Designing a nanobody against 2-C-methyl-D-erythritol 2,4-cyclodiphosphate synthase

The target is 2-C-methyl-D-erythritol 2,4-cyclodiphosphate synthase from Natranaerobius thermophilus, an enzyme of the non-mevalonate route to isoprenoids.

Target sequence: MRIGHGVDVHKLVKGEDLVLGGVQIPSDLGLKGHSDADVLIHAIMDAMLGSLALGDIGKHFPDDDPRYHQIDSKVLLKKTYQLITSYGYQLINLDSTIMAEKPKLAPYIDEMRITISDVLDLYPSQIGIKATTFEKLGFVGSGQGIMAQAVVLMERLY

Starting nanobody (VHH), 121 residues: QVQLQESGGGLVQPGGSLRLSCAASGRISDSDNMSWFRQAPGKEREFVATALDDLGFAFYADSVQGRFTVSRDNAKNTVYLQMNSLKPEDTAVYYCAIIVEEYGRRLKLYWGQGTQVTVSS

Modelled complex:
Amino acid sequence: MRIGHGVDVHKLVKGEDLVLGGVQIPSDLGLKGHSDADVLIHAIMDAMLGSLALGDIGKHFPDDDPRYHQIDSKVLLKKTYQLITSYGYQLINLDSTIMAEKPKLAPYIDEMRITISDVLDLYPSQIGIKATTFEKLGFVGSGQGIMAQAVVLMERLY
Amino acid sequence: QVQLQESGGGLVQPGGSLRLSCAASGRISDSDNMSWFRQAPGKEREFVATALDDLGFAFYADSVQGRFTVSRDNAKNTVYLQMNSLKPEDTAVYYCAIIVEEYGRRLKLYWGQGTQVTVSS
């Protein structure tokens, strides 16, 4: 068995949509990035790549590569998992935490789990997602950004 | 069941080229992953390359990046490996693999019989 870990951070700004776990969330602020800036999906992708010591998102999906221009994060997640399965590995489960002060994420967690499991062709019970505030401390607590972490457990098929 | 047949292996000098083919038959779909692995004597079988679709999305092991090109023809259920600038360390049995989903969303990996590639002067 192999573990992987991923972390991602994006800045909250006006004029952007807030997309987390493939779900658009009503919010005055959204995340700044090159794609839909889905910090949770990006953390999961980094965790998957890390489980096989394949580096990070930037190695496999460079910002300056026209093949990935304007591609949404759910497509990149699917391609990342296809790479993992092509190495002969399957996800057992993942667990994750979204660190955000606002908005409240609890109403959207189950939809995120369903969305990610559909992308990966897995069961929602394999996709753990939690949210926490930073108690108004630091860049998360002051509403400057959202952070996400993910851990994956992989098993070899051969 | 799924069956895979590799072809195109052989003996080649350093710097030479070979093109491997792998034809798949049986219960397969265009969405099933098709990959190349290799196994050198005394070593574990290792990933080489995968074609994620027939539009050019592919991944390569670091050791072959820039020298090997994988492609896929879904109409023929065939994956290809163009190997250029071959080195003695590329000497191995090359295996085609297909990963299919079985019921219960379980994945199963099927191997071909392998084709020998030997790079020596």
């Amino acid at each position: 068995m192999r573990i992987g870990h991923g972390v991602d951070v994006h800045k909250l700004v006006k004029g952007e949509d807030l997309v987390l776990g493939g779900v658009q969330i009503p919010s005055d602020l959204g995340l700044k990035g090159h794609s839909d800036a889905d910090v949770l999906i990006h953390a999961i992708m980094d965790a998957m790549l890390g489980s096989l010591a394949l580096g990070d998102i930037g190695k496999h999906f460079p910002d300056d590569d026209p093949r990935y221009h304007q591609i949404d994060s759910k497509v990149l997640l699917k391609k990342t998992y296809q790479l993992i399965t092509s190495y002969g590995y399957q996800l057992i489960n993942l667990d994750s935490t979204i660190m955000a002060e606002k908005p409240k994420l609890a109403p959207y967690i189950d939809e995120m789990r369903i969305t990610i499991s559909d992308v990966l062709d897995l069961y929602p019970s394999q996709i753990g997602i939690k949210a926490t505030t930073f108690e108004k401390l630091g860049f998360v607590g002051s509403g400057q950004g959202i952070m996400a972490q993910a851990v994956v457990l992989m098993e070899r098929l051969y | 069941q799924v069956q895979l047949q590799e072809s195109g292996g052989g003996l080649v000098q350093p710097g030479g080229s070979l093109r491997l083919s792998c034809a798949a038959s049986g219960r397969i779909s265009d969405s099933d992953n098709m990959s190349w692995f290799r196994q050198a004597p005394g070593k574990e079988r290792e990933f080489v390359a995968t074609a994620l679709d027939d539009l050019g999305f592919a991944f390569y092991a670091d050791s072959v990046q820039g020298r090997f090109t994988v492609s896929r023809d879904n109409a023929k259920n065939t994956v290809y490996l163009q190997m250029n600038s071959l080195k003695p360390e590329d000497t191995a049995v090359y295996y085609c693999a297909i990963i299919v989903e079985e019921y219960g969303r379980r994945l199963k990996l099927y191997w071909g019989q392998g084709t020998q590639v030997t790079v020596s002067s």

The site comprises the target's helical residues K59, K79, Q82, L83 and T85 to Y87, strand residues Q90, E155 and R156, and loop residues G88, D121 to Y123, L157 and Y158. Numbering is sequential along each chain and follows no antibody scheme. All structures and effects on binding are computed, not measured. Each design adds mutations to the reference, the best design up to that point, and is compared with it.

1. E101K, in CDR3, leaves the calculation essentially indifferent. The glutamate lies near the like-charged D121 of the target, whereas lysine rests against D121 and forms a salt bridge. This apparent improvement brings no clear gain, perhaps because water weakens charge interactions here. The starting nanobody remains the reference.

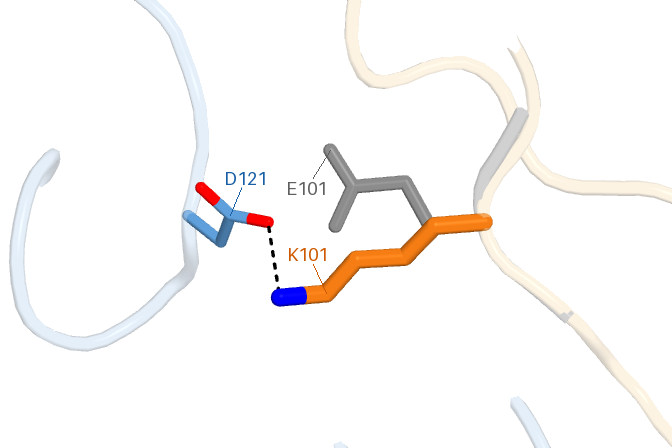
E101K beside target D121, with the old side chain in gray, the new one in orange and target residues in blue. In every panel, a dashed line is a polar contact in that particular model; only those that persist from model to model count as bonds in the text.

2. D54E and F57L in CDR2, with G104D in CDR3, are favored by the calculation. Position 54 has no lasting target contact before or after. F57 lies against target Y68 and K79, while the smaller leucine only grazes these and R67. G104 scarcely reaches target Y123, but aspartate packs against it and forms a hydrogen bond. That contact is a plausible source of the gain, although no mutation is isolated. All three enter the reference.

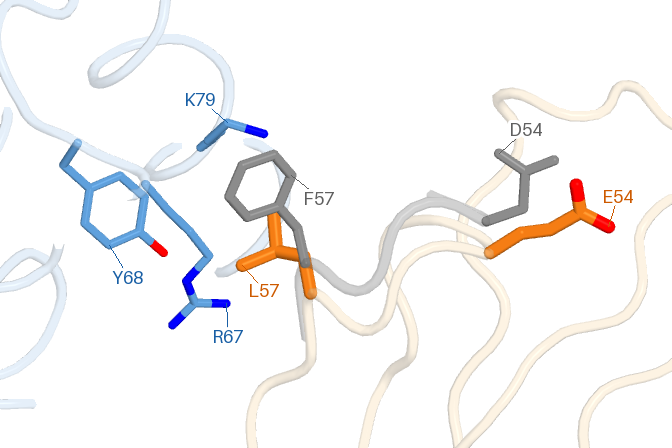
F57L and D54E, with target R67, Y68 and K79.

3. The calculation disfavors L57W, F59L and D104Y together. Tryptophan turns a glancing contact into packing against target F61 and K79, and leucine at CDR2 position 59 keeps target L83 and adds Y87. Tyrosine, however, replaces the packing and hydrogen bond of D104 with a bond from its own backbone to target Y123. The salt bridge between nanobody D62 and target K59 also disappears. These losses may outweigh the added packing, and the mutations are discarded.

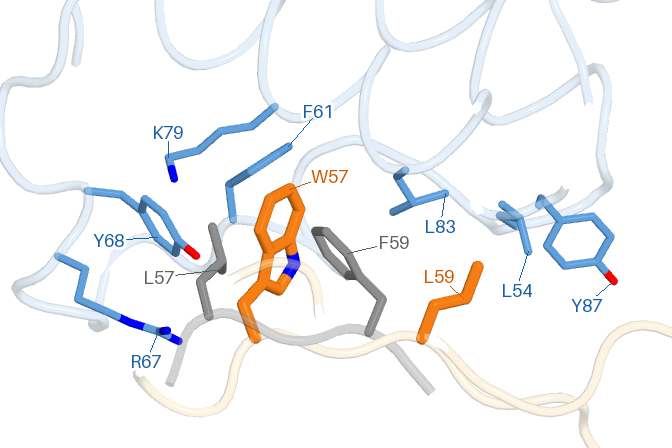
L57W and F59L, with target residues including F61, K79, L83 and Y87.

4. L57H, with R106G and L107F in CDR3, is strongly disfavored. H57 has no persistent contact, and position 106 still only brushes target Q90. L107 lies against target T85, Q90 and L157; phenylalanine exchanges the Q90 packing for Y81 but keeps the backbone hydrogen bond to Q90. Nanobody F59 and I99 gain packing, yet S35 loses its bond to the backbone of target S86, and D104 loses Y123. A bulkier ring or a more flexible loop may shift the interface. The reference stands.

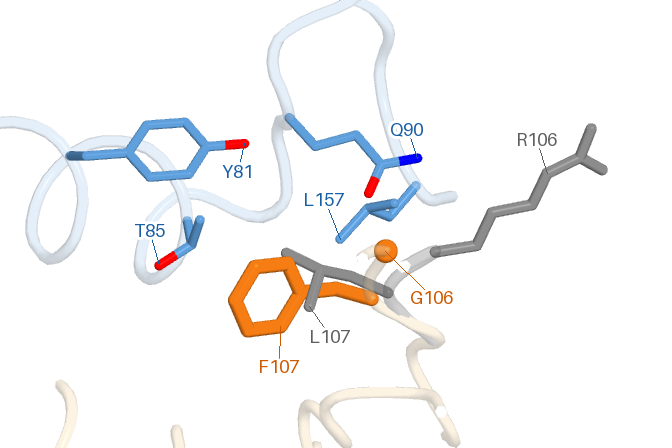
L107F and R106G, with target Y81, T85, Q90 and L157.

5. F59L alone is disfavored by the calculation. Leucine retains target L83 and adds Y87, so the contacts do not explain the decline; the broad aromatic ring may simply fit this surface better. The mutation could account for some of the loss in design 3, and F59 is kept.

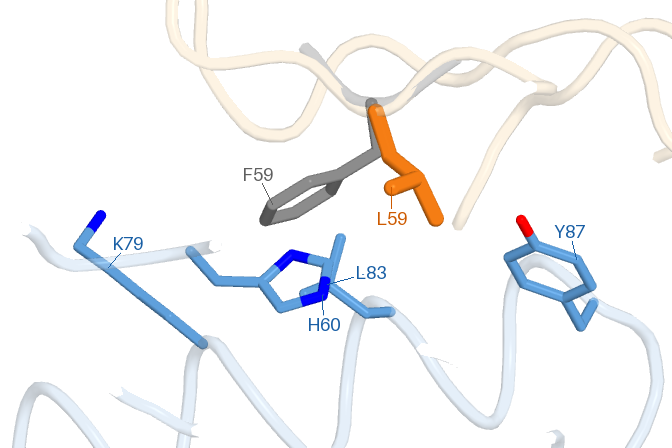
F59L, with target H60, K79, L83 and Y87.

6. N33S, in CDR1, is neither favored nor disfavored. Asparagine hydrogen-bonds to target T85. Serine does the same and also bonds to and packs against S86. Additional polar contact seems to be worth little here, and the reference is unchanged.

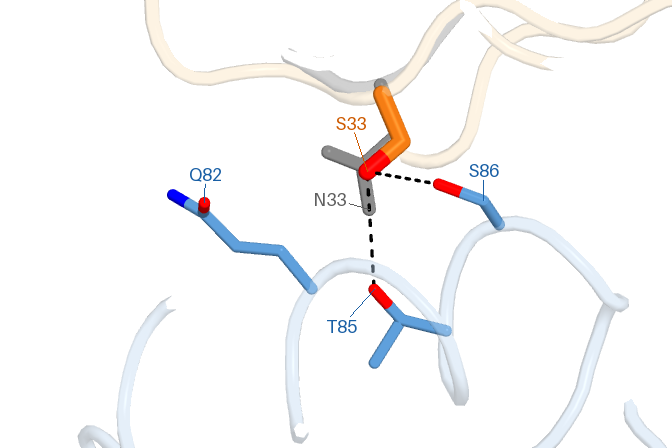
N33S, with target Q82, T85 and S86.

7. The calculation favors N33I. Isoleucine gives up the hydrogen bond to target T85 and instead packs against T85 and S86, while nanobody F59 gains contact with Q82 and I99 with S86. Although these target residues are polar, their carbon atoms offer a surface that a branched hydrophobic side chain can cover, which plausibly matters more than a bond that water could also supply. N33I joins the reference.

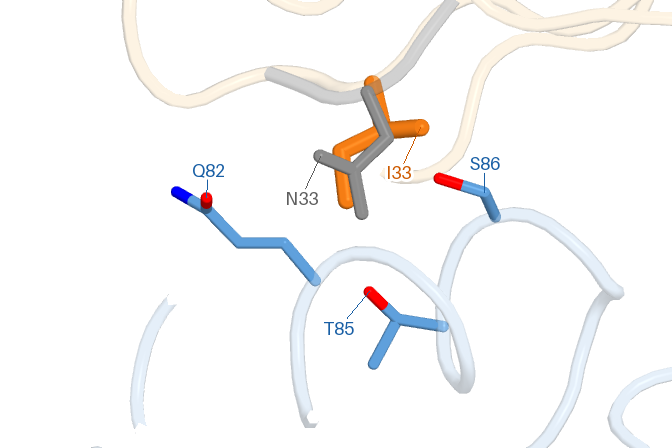
N33I, with target Q82, T85 and S86.

8. D53P, in CDR2, makes no appreciable difference. Neither residue holds a contact with the target. Nanobody I33 gains target Q82 as I99 loses S86, suggesting a small rearrangement without net benefit. D53 is retained.

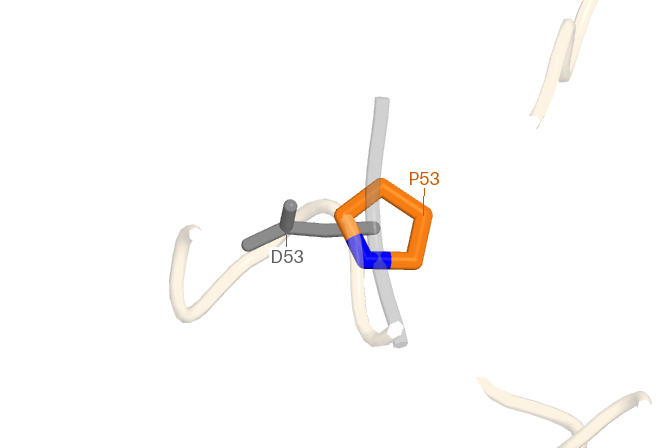
D53P, with no target residue close enough to be drawn.

9. R105G, in CDR3, is disfavored. Arginine lies along target D121, L122 and Y123 and hydrogen-bonds to the L122 backbone, while its own backbone bonds to Q90. Glycine keeps only a faint contact with Q90. Nanobody D104 also loses target Y123, and L109 loses Y158, so the long side chain probably helps seat the surrounding loop. The mutation is dropped.

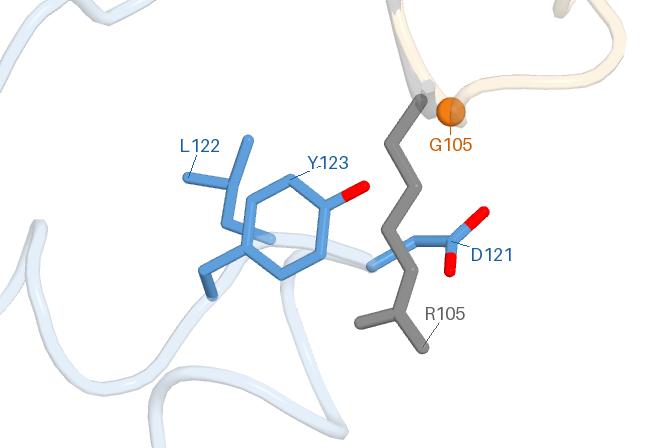
R105G, with target D121, L122 and Y123.

10. Combining T50I in CDR2 with L57Y and L107M gives a design that the calculation heavily disfavors. In the reference, T50 rests against target S86, L57 grazes K79, and L107 covers T85, Q90 and L157. The mutant cannot be placed reliably on the target, so its contacts and the cause of the loss are unknown. Nothing is carried forward.

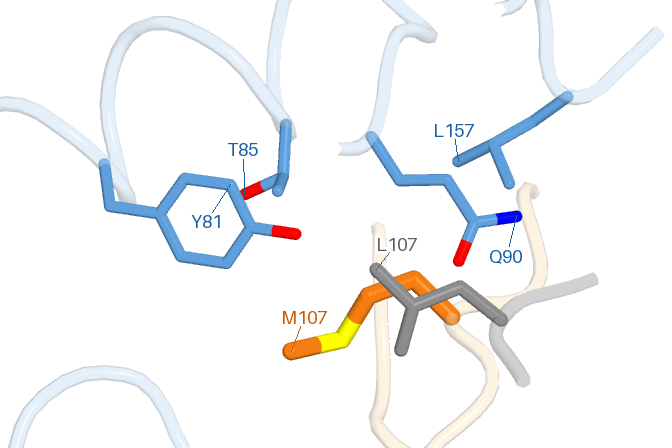
L107M, with target Y81, T85, Q90 and L157.

11. L52V in CDR2, with L107W and L109Y in CDR3, is also strongly disfavored. The original leucines contact target Q82, the T85/Q90/L157 patch and Y158, respectively. Again no dependable binding arrangement emerges. Larger rings may crowd the CDR3 interface, or valine may fall short of Q82, but these possibilities cannot be separated. The reference stands.

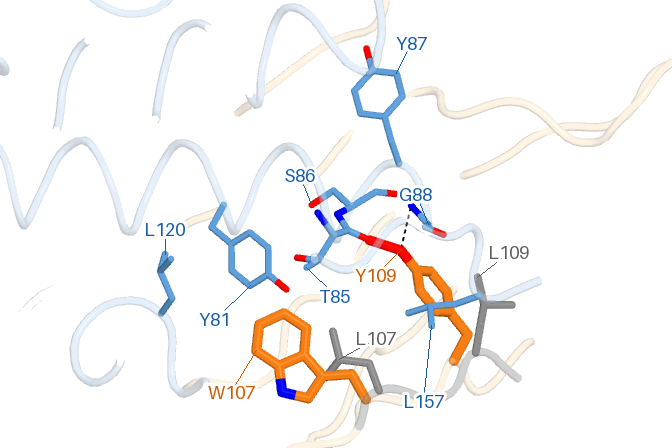
L107W and L109Y, with target residues including Y81, T85, Y87 and L157.

12. For Y103S, in CDR3, the calculation shows no clear preference. Neither tyrosine nor serine engages the target consistently, which probably explains why the ring is dispensable. Y103 stays.

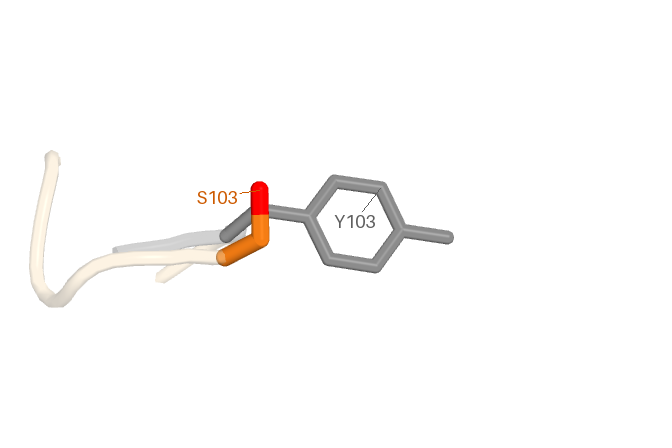
Y103S, with no target residue close enough to be drawn.

13. R105K comes out about level with the reference. Lysine preserves the packing along target D121, L122 and Y123 and the backbone bond to Q90, trading the hydrogen bond to L122 for a salt bridge with D121. Read alongside design 9, this suggests that either long, basic side chain serves. Arginine is kept.

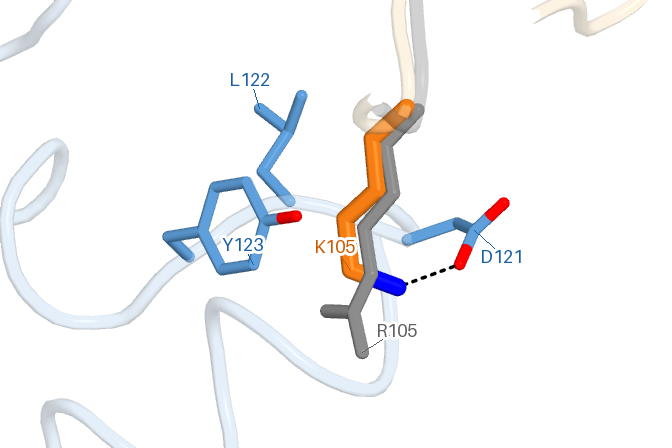
R105K, with target D121, L122 and Y123.

14. L57I is effectively neutral in the calculation. Both isomers only skim target K79, so the change in branching presumably has little to act on. The reference keeps leucine.

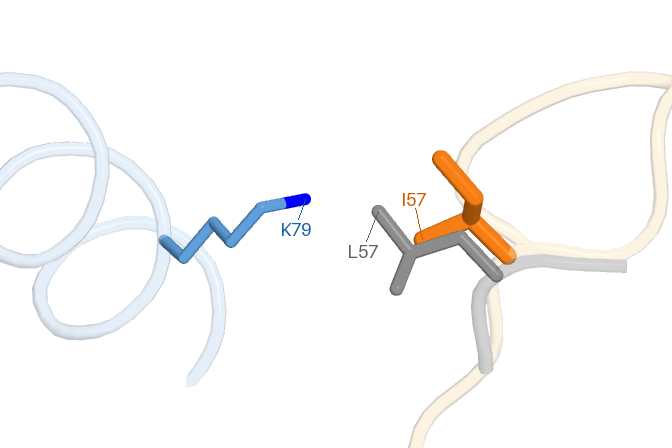
L57I, with target K79.

15. Together, I33P, E101R and L109M are disfavored. Proline retains target S86 but loses T85. Arginine replaces the like-charge pairing at target D121 with a salt bridge, and methionine extends the Y158 contact to G88 and L157. Nanobody L57 settles against target K79, but F59 loses Q82 and R105 its backbone bond to Q90. Design 7 makes the loss of isoleucine a reasonable, though unproven, explanation. The set is discarded.

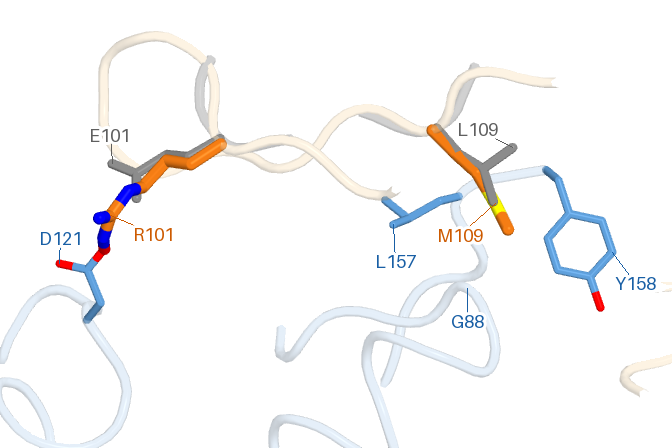
L109M and E101R, with target G88, D121, L157 and Y158.

16. The calculation disfavors the combination of D104Y, R105F and R106H. Y104 loses the hydrogen bond to target Y123 and hardly meets it. F105 retains target L122, Y123 and the Q90 backbone bond, but loses D121 and the hydrogen bond to L122. H106 gives up the salt bridge that R106 makes with target E155 in the reference. Nanobody F59 and I99 also lose packing. Rings seem poor substitutes for this charged segment as a whole, and the reference is retained.

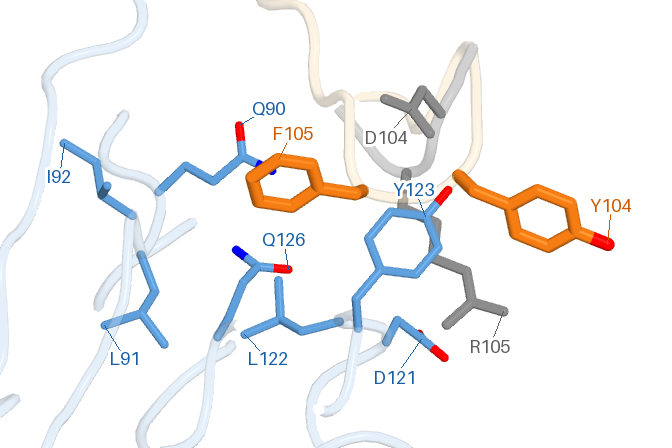
R105F and D104Y, with target residues including Q90, D121, L122 and Y123.

The best design overall is design 7, which carries N33I, D54E, F57L and G104D. The calculation favors it over the starting nanobody and predicts its interface with confidence.

Final sequence: QVQLQESGGGLVQPGGSLRLSCAASGRISDSDIMSWFRQAPGKEREFVATALDELGLAFYADSVQGRFTVSRDNAKNTVYLQMNSLKPEDTAVYYCAIIVEEYDRRLKLYWGQGTQVTVSS

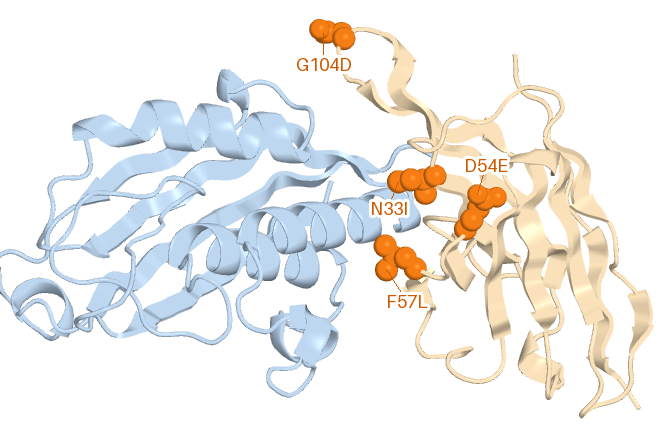
The final complex, with the target in pale blue, the nanobody in pale orange and side chains that differ from the start as orange spheres.

The predictions favor a binder that covers the target helix from Q82 to Y87 with largely nonpolar side chains. Single mutations support isoleucine over asparagine at nanobody position 33, against T85 and S86, and phenylalanine over leucine at 59, against Q82 and L83. Untested contacts surround these: nanobody F37, F47 and W111 lie against target Y87 or Y158, I99 meets T85 and S86, S35 bonds to the S86 backbone, and D62 pairs with K59.

In CDR3, the predictions favor a long, basic residue at 105, lying along target D121 to Y123. With less certainty, they support aspartate at 104 facing Y123, arginine at 106 facing E155, and leucine at 107 against T85, Q90 and L157. Every replacement of L107 occurs in a strongly disfavored design, although always with other mutations.

The changes to avoid are glycine at 105, leucine at 59 and, tentatively, ring side chains across 104 to 107. The single substitutions at 53, 57 and 103 barely affect predicted binding, and neither does a new salt bridge from 101 or an extra hydrogen bond from 33.